Student: How does a binder grip a site where greasy tryptophans and phenylalanines sit among positively charged arginines? That is the problem posed by the HIRAN domain-containing protein from Thiomicrospira sp. WB1.

The target sequence is: MWPFARTHRPNRQVFPVRGTVFYQAQRAWEAGWLPPEVPLLLIREPTNAYDPHAVQVWLLRPRVLLGYVPRELAPVVGWQLRHHQIQTCQLDHTLGLTRPGLRCRLQTNDSWQTTWVRRFWSFYQAWSKWRHPIRCRDRQPH

The starting 80-residue minibinder is: QMSPEEFLEEMKQGFRESDDPNAREMARQMDKRSDDELVARMRRAAAVKSREEAEAELAADGNPKLNQLFEMALFPRFDQ

The two are predicted to dock like this:
């Protein structure tokens, strides 16, 4: 059965929070604010100069920035946010002794459009390695 | 590794088999274009780096249904 065969699909994903060393994750960890299941908040950052798909990961209470959704997942997570597909967003678990590795858990209700966005960006990222040889041939004047 | 043409055919077939009539209509709209046109459209969509470029790319094709397909990939990056 193709992933497009169903109109809406429950989905669950766990991903590492990126860039935690640059934000408030260490502070939140040391303060004891990061038990399993603690609610997290996702906020799109379309003005991000490095990645317009960027999605921030915040601890909800207190409101502190922990890091970012991984770059490869951000286009899909941003789509899910904009289309109200996120059912829960929680800390799944932490790793490490002195620096916290944070794992975020999303539960979502995906649509066929979600599958398209996921597949397009997955393909494009893999495909871009060979884009230049085709592009060079296409641009040669006769 | 999968070619852009193989990717598009796989997506069209998935759309054709969907229980959502909007997905099936998307496959019919894709079939109105050659593979070369769709591949070229994919390349331009993926290469867009600004809101202005995204708007120009959507305007250039003129097919409202196909525009929706590529808008899903383009505008998450540029929404205000």
């Amino acid at each position: 059965m193709w992933p497009f065969a169903r109109t809406h699909r429950p989905n669950r994903q766990v991903f590492p929070v990126r860039g935690t060393v640059f934000y408030q994750a260490q502070r939140a960890w040391e303060a004891g604010w990061l038990p399993p299941e603690v609610p997290l908040l996702l906020i799109r950052e379309p003005t991000n100069a490095y990645d317009p798909h960027a999605v921030q990961v915040w601890l909800l209470r207190p409101r502190v920035l922990l890091g970012y959704v991984p770059r490869e997942l951000a286009p899909v997570v941003g789509w899910q946010l904009r289309h109200h597909q996120i059912q829960t967003c929680q800390l799944d678990h932490t790793l490490g002794l002195t620096r916290p590795g944070l794992r975020c858990r999303l539960q979502t209700n995906d649509s066929w459009q979600t599958t398209w966005v996921r597949r397009f960006w997955s393909f494009y990222q893999a495909w871009s390695k060979w884009r230049h040889p085709i592009r060079c041939r296409d641009r040669q004047p006769h | 590794q999968m070619s852009p043409e193989e990717f598009l055919e796989e997506m069209k077939q998935g759309f054709r088999e969907s229980d959502d009539p909007n997905a099936r209509e998307m496959a019919r709209q894709m079939d109105k274009r050659s593979d070369d046109e769709l591949v070229a459209r994919m390349r331009r969509a993926a290469a867009v780096k600004s809101r202005e470029e995204a708007e120009a790319e959507l305007a250039a094709d003129g097919n409202p249904k196909l525009n929706q397909l590529f808008e899903m990939a383009l505008f998450p990056r540029f929404d205000q």

Tutor: Aromatic rings generally suit nonpolar neighbors, while arginines pair with acids. All the structures here are computed, and each change in binding is a model's judgment of the interface, not a measurement. Each round edits the best binder so far, the template.

Student: Is binding up, down or flat after F7L, E10F and L69F?

Tutor: Far down, by prediction. In the template, F7 lies against the target's W116, R119, F120 and F123, E10 forms a salt bridge with R119, and L69 meets W116. The variant has no reliable placement, so the loss can't be traced to one edit.

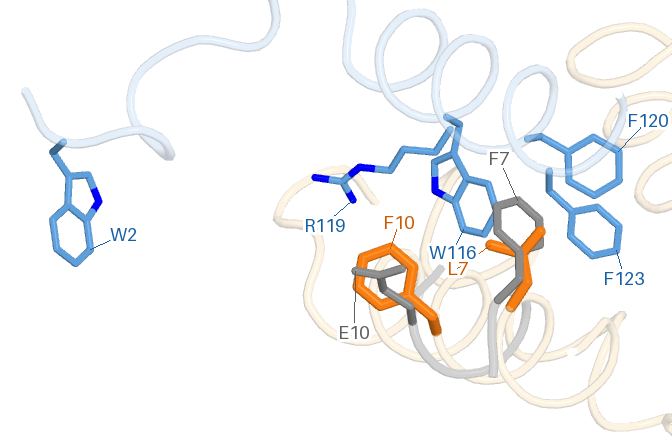
F7L and E10F near target W2, W116, R119, F120 and F123, with old side chains gray, new ones orange and target residues blue. In every panel, a dashed line is a polar contact in that particular model; the text counts only contacts that most of the models share.

Student: Do P4M, Q68E and P76V bring stronger binding?

Tutor: Yes, stronger binding is predicted, and this becomes the template. In helix 5, P76 touches target R82, whereas valine sits against target P75, F120 and W121, with a backbone hydrogen bond to H53. That nonpolar fit may explain the gain, since binder M4 keeps the same partners and E68 has no steady one.

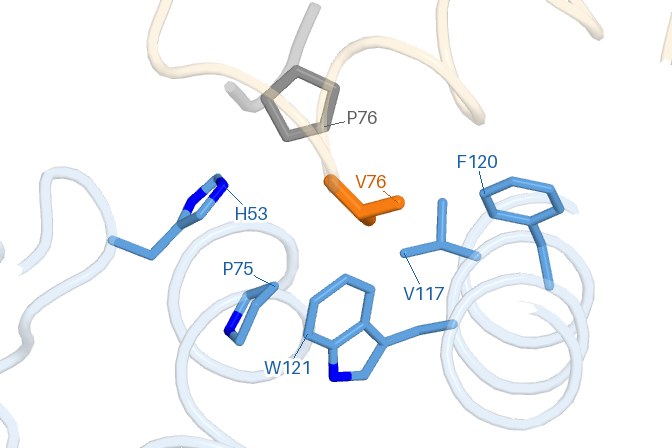
P76V near target H53, P75, F120 and W121, with the old binder laid onto the new pose.

Student: Can the M42I, V76F and F78P variant out-bind the template?

Tutor: No, it is predicted to fall far short. Position 42 loses target W116 and F120, although F76 still reaches the nonpolar patch. Position 78 has little contact to lose, but proline may disturb the end of helix 5.

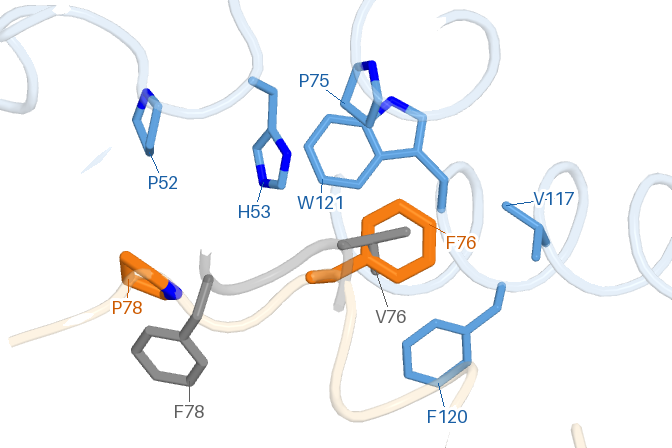
V76F and F78P near target H53, P75, V117, F120 and W121.

Student: Up, down or flat after N22D and A46F?

Tutor: Up in the model, and both are kept. In helix 3, A46 reaches target Y124 and W127; phenylalanine adds F120 and F123, plausibly covering the aromatic face better. In helix 2, D22 adds hydrogen bonds to target W112 and Q113. Either edit could be responsible.

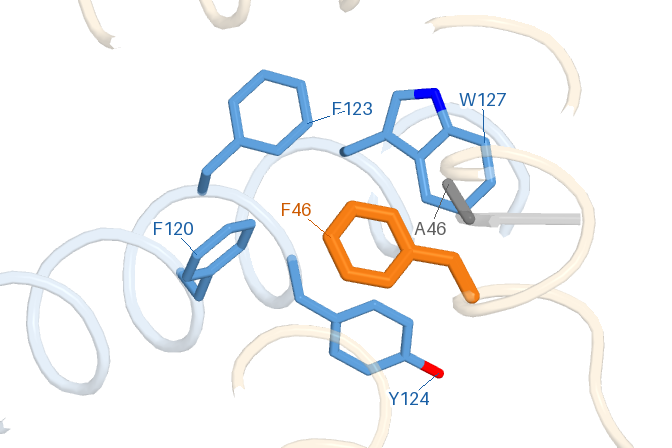
A46F near target F120, F123, Y124 and W127.

Student: Do A73Y, V76F and R77F strengthen binding?

Tutor: No, predicted binding weakens. The new rings all find nonpolar partners, but R77's hydrogen bond to target Y124 disappears and the binder shifts. Perhaps helix 5 becomes too bulky to sit as before.

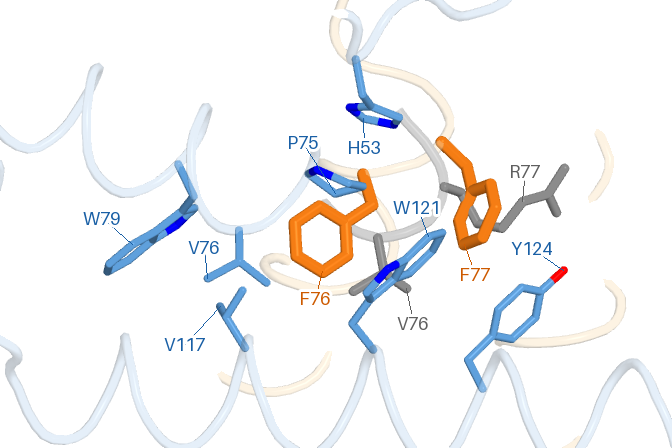
V76F and R77F near target H53, P75, V117, W121 and Y124.

Student: Can F46A, A73Y and R77M together beat the template?

Tutor: No, they fall short in the prediction. Alanine at 46 keeps only target W127, giving up F120, F123 and Y124, and methionine loses the hydrogen bond to Y124. Binder Y73 finds no new partner to compensate.

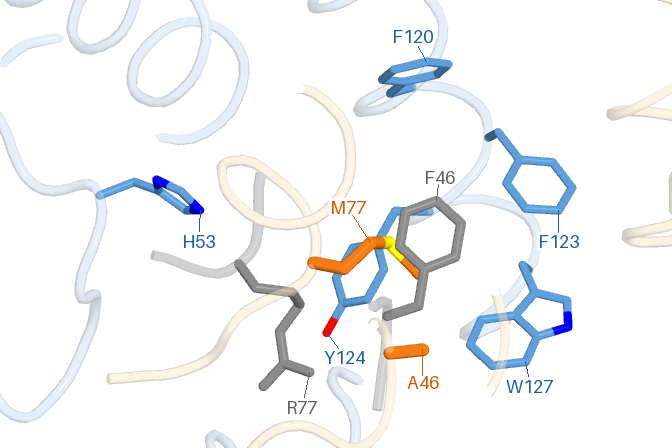
F46A and R77M near target F120, F123, Y124 and W127.

Student: Which way does binding go with G14E and A47S?

Tutor: It stays about flat in the model, so neither is kept. E14 gains packing against target W116 and a salt bridge to R119, while S47 hydrogen-bonds to target R131. Losses elsewhere, including binder D19's bridge to target R9, may offset these.

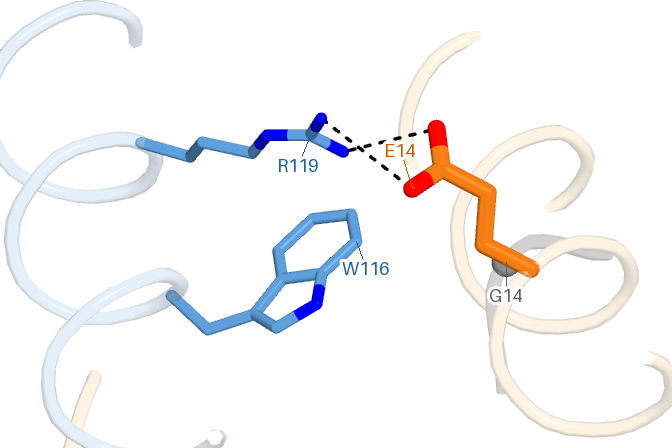
G14E near target W116 and R119.

Student: Do K12R, F15L and A47S give tighter binding?

Tutor: Yes, computed binding improves, and all three enter the template. The contacts don't clearly say why. Leucine keeps target W112 but loses W116, while binder R12 has no steady partner and S47 only grazes target W127. Elsewhere, binder M42 gains target F123 and M72 gains W116, suggesting some resettling.

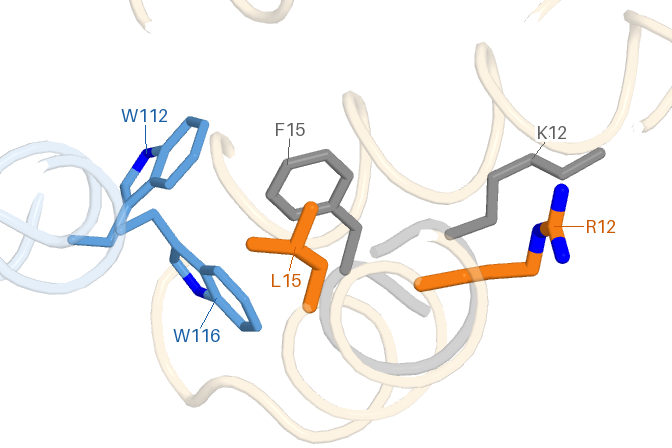
F15L and K12R, shown with target W112 and W116.

Student: Can the R43D, M72Q and R77P variant out-bind that?

Tutor: No, it is predicted to fall far short, with no dependable docking. The template's M72 nestles among target W79, W112, Q113, W116, V117 and F120. Polar glutamine probably suits that hollow poorly, and proline may distort helix 5. Binder R43 has little contact to lose.

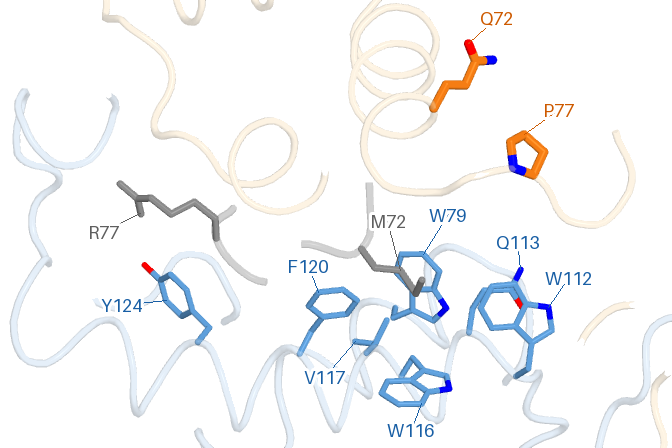
M72Q and R77P near target W79, W116, F120 and Y124, with the variant laid onto the earlier pose.

Student: Up, down or flat with D22E, E53A and F78Y?

Tutor: Essentially flat, as modelled, so the template stays. The longer acid at 22 loses a salt bridge to target R6 and a hydrogen bond to W112, suggesting these are dispensable here. Binder positions 53 and 78 contribute little contact in either form.

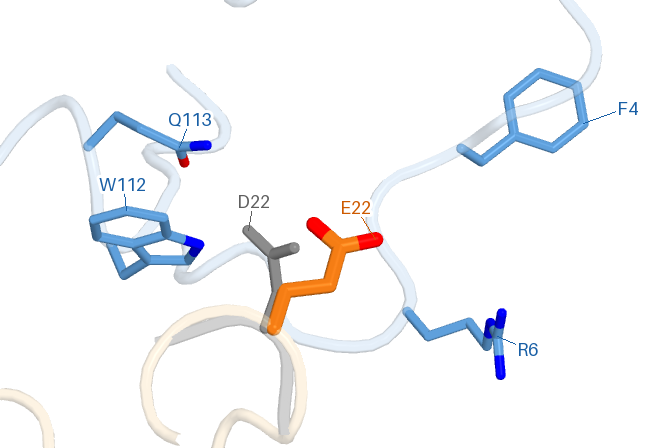
D22E near target R6, W112 and Q113.

Student: Do S3Y and E53D improve binding?

Tutor: No, it is expected to weaken. Position 3 only brushes target F123 either way, and 53 has no steady partner. Binder M42 loses target F123 and M72 loses W116, but the link to these edits is unclear.

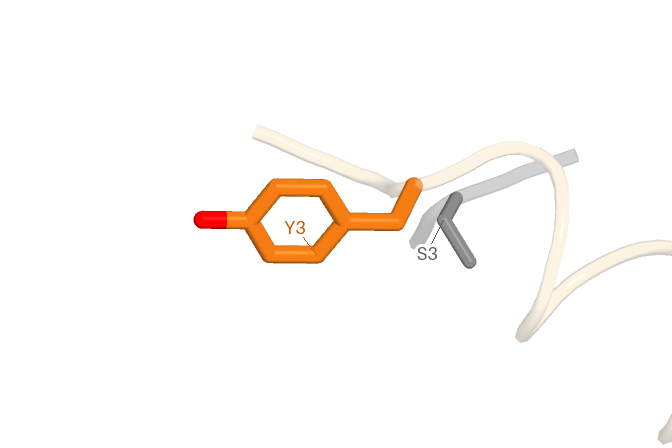
S3Y, with no target residue close enough to draw.

Student: Can M4V, V76E and R77H outdo the template?

Tutor: No, predicted binding falls a long way. Glutamate at 76 hydrogen-bonds to target H53 but abandons F120, W121 and Y124, as might be expected of a charge beside greasy rings. Binder H77 also loses target Y124, and the shorter V4 no longer reaches W127.

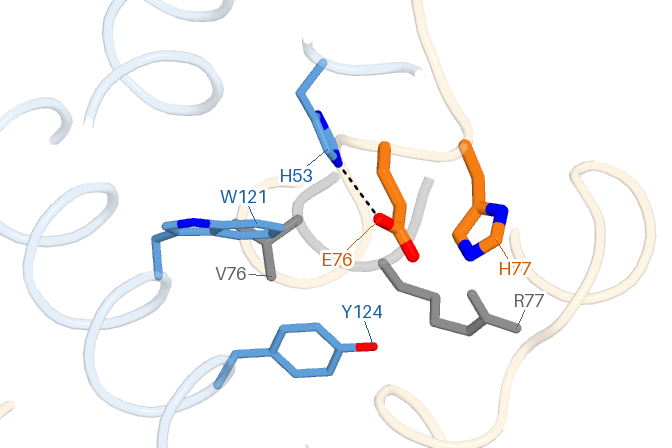
V76E and R77H near target H53, W121 and Y124, with the old binder laid onto the new pose.

Student: Does binding rise, fall or hold after E10D and V76F?

Tutor: It falls steeply in the model. The shorter acid loses its salt bridge to target R119. Phenylalanine gains target P75 and V117 but loses Y124. Every variant carrying V76F has fared worse, which hints at crowding, though that edit never appears alone.

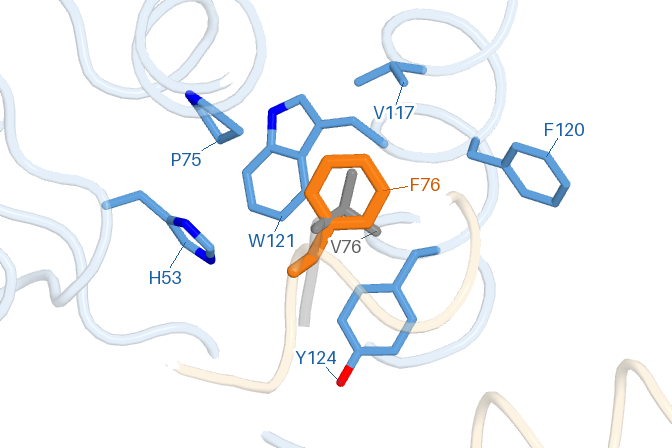
V76F near target H53, P75, V117, F120, W121 and Y124.

Student: Do G14E, K32E and D79G bring stronger binding?

Tutor: Yes, by prediction, and they carry forward. Where glycine has no steady contact, E14 rests on target W116 and pairs with R119. Position 79 trades its salt bridge with target R44 for a backbone hydrogen bond, and 32 stays unengaged. G14E looks helpful, but its earlier tie suggests that context or the accompanying edits matter.

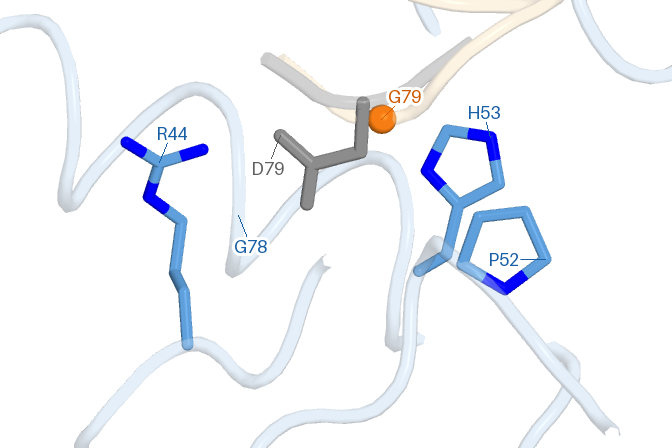
D79G near target R44, P52, H53 and G78.

Student: Can the E10K, M26E and M72S variant out-bind this template?

Tutor: No, its computed binding is far weaker. Serine at 72 retains only target F120, probably leaving methionine's hollow unfilled. The other edits put a positive charge near target R119 and an acid against W112, which may add to the cost.

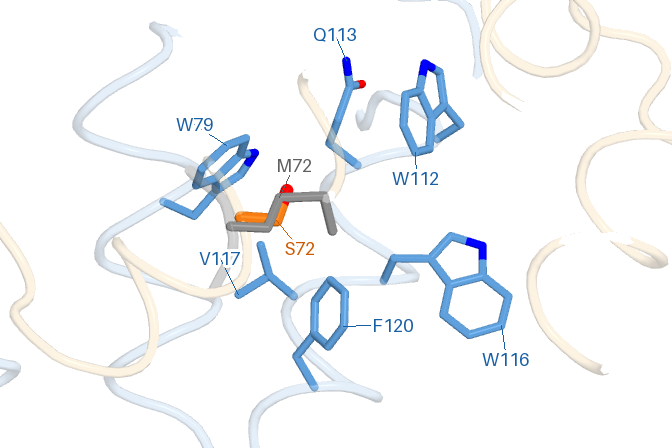
M72S near target W79, W112, Q113, W116, V117 and F120.

Student: Up, down or flat after F7V, L69M and A73Y?

Tutor: Sharply down in the prediction. Valine at 7 keeps target F123 but loses W116, R119 and F120. Binder M69 picks up W116, apparently too little compensation, and Y73 only skims target F120, which alanine sits against.

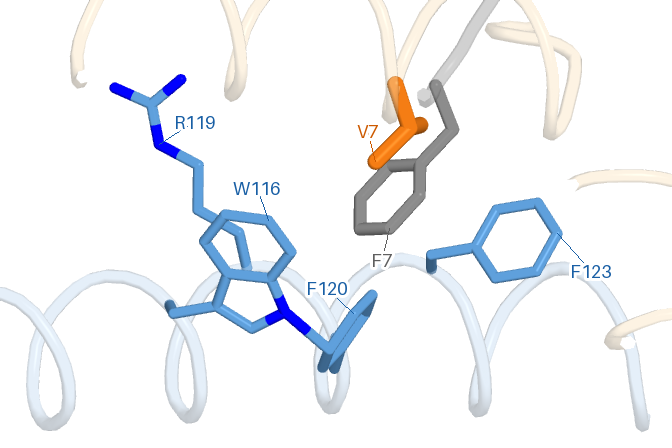
F7V near target W116, R119, F120 and F123.

Student: Do L15V, D19E and E68K strengthen binding?

Tutor: No, modelled binding weakens. Valine adds contact with target W116, but the salt bridges from binder D19 to target R9 and from binder E68 to target R6 both vanish. Reach may matter at 19, and charge at 68.

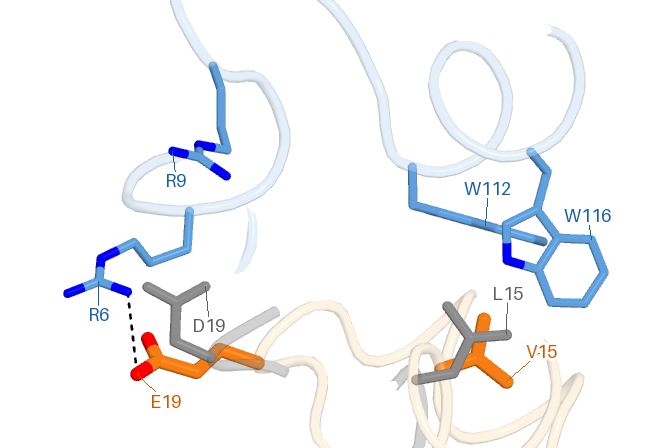
L15V and D19E near target R6, R9, W112 and W116.

Student: Can Q1G, E32Q and A73M beat the template?

Tutor: No, they roughly tie in the prediction and aren't kept. Glycine gives up target A126 and W130 without evident cost, and 32 remains unengaged. Methionine at 73 touches target F120 as alanine does, so a larger, flexible side chain seems tolerable there.

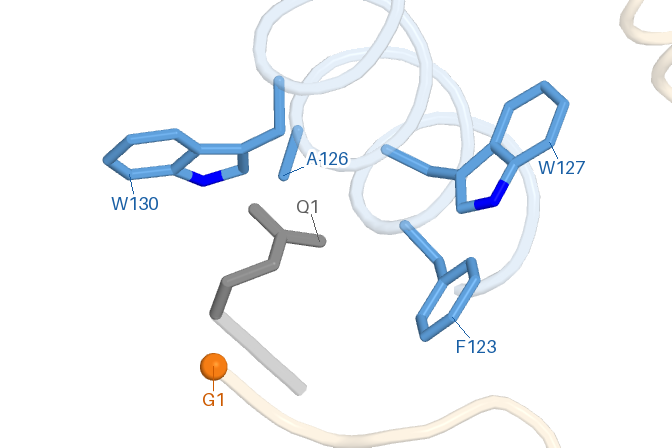
Q1G near target F123, A126, W127 and W130.

Student: Do D19G, D22P and F75K make binding stronger?

Tutor: No, it is predicted to weaken greatly. Binder F75 lies among target H53, P75, G78, W79, R82 and V117, whereas lysine merely brushes the like-charged R82. Removing the aspartates also costs the salt bridges to target R9 and R6, so both packing and charge probably suffer.

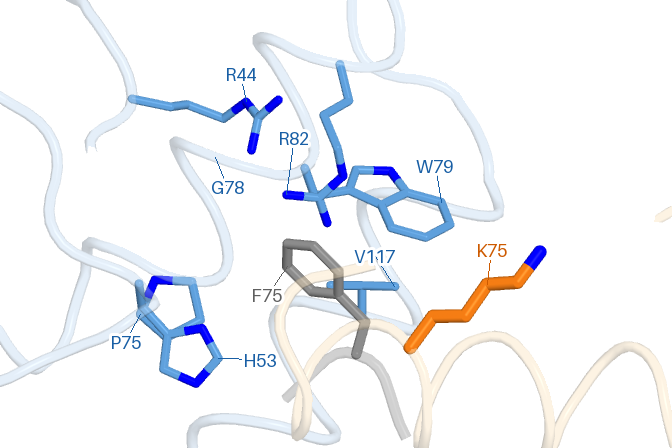
F75K near target H53, P75, G78, W79, R82 and V117.

Student: Which design comes out best overall?

Tutor: The one carrying P4M, K12R, G14E, F15L, N22D, K32E, A46F, A47S, Q68E, P76V and D79G. Its interface is confidently modelled, and its predicted binding is far better than the starting design's.

Its sequence is: QMSMEEFLEEMRQELRESDDPDAREMARQMDERSDDELVARMRRAFSVKSREEAEAELAADGNPKLNELFEMALFVRFGQ

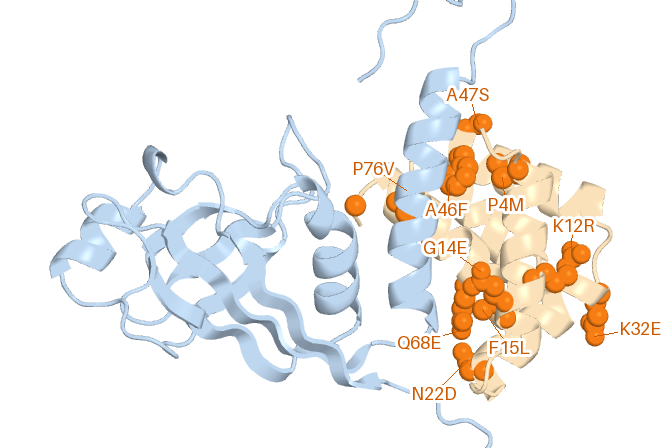
The whole final complex, with the target pale blue, the binder pale orange and side chains that differ from the start as orange spheres.

Student: So what does this target want from a binder?

Tutor: The predictions favor nonpolar cover along the target's aromatic helix, from W112 to W127. On the binder, that means phenylalanines at 7, 46 and 75, a long, flexible methionine at 72 and a compact valine at 76. Around that core they favor acids facing target arginines: E14 for R119, D19 for R9 and E68 for R6. Binder E10 and R77 also look worth keeping, since every variant replacing either fares worse.

The predictions disfavor shrinking the core side chains or making them polar, adding rings at 73 or 76, and putting proline at 77 or 78. Because the edits come in groups, each preference is an inference about which one matters.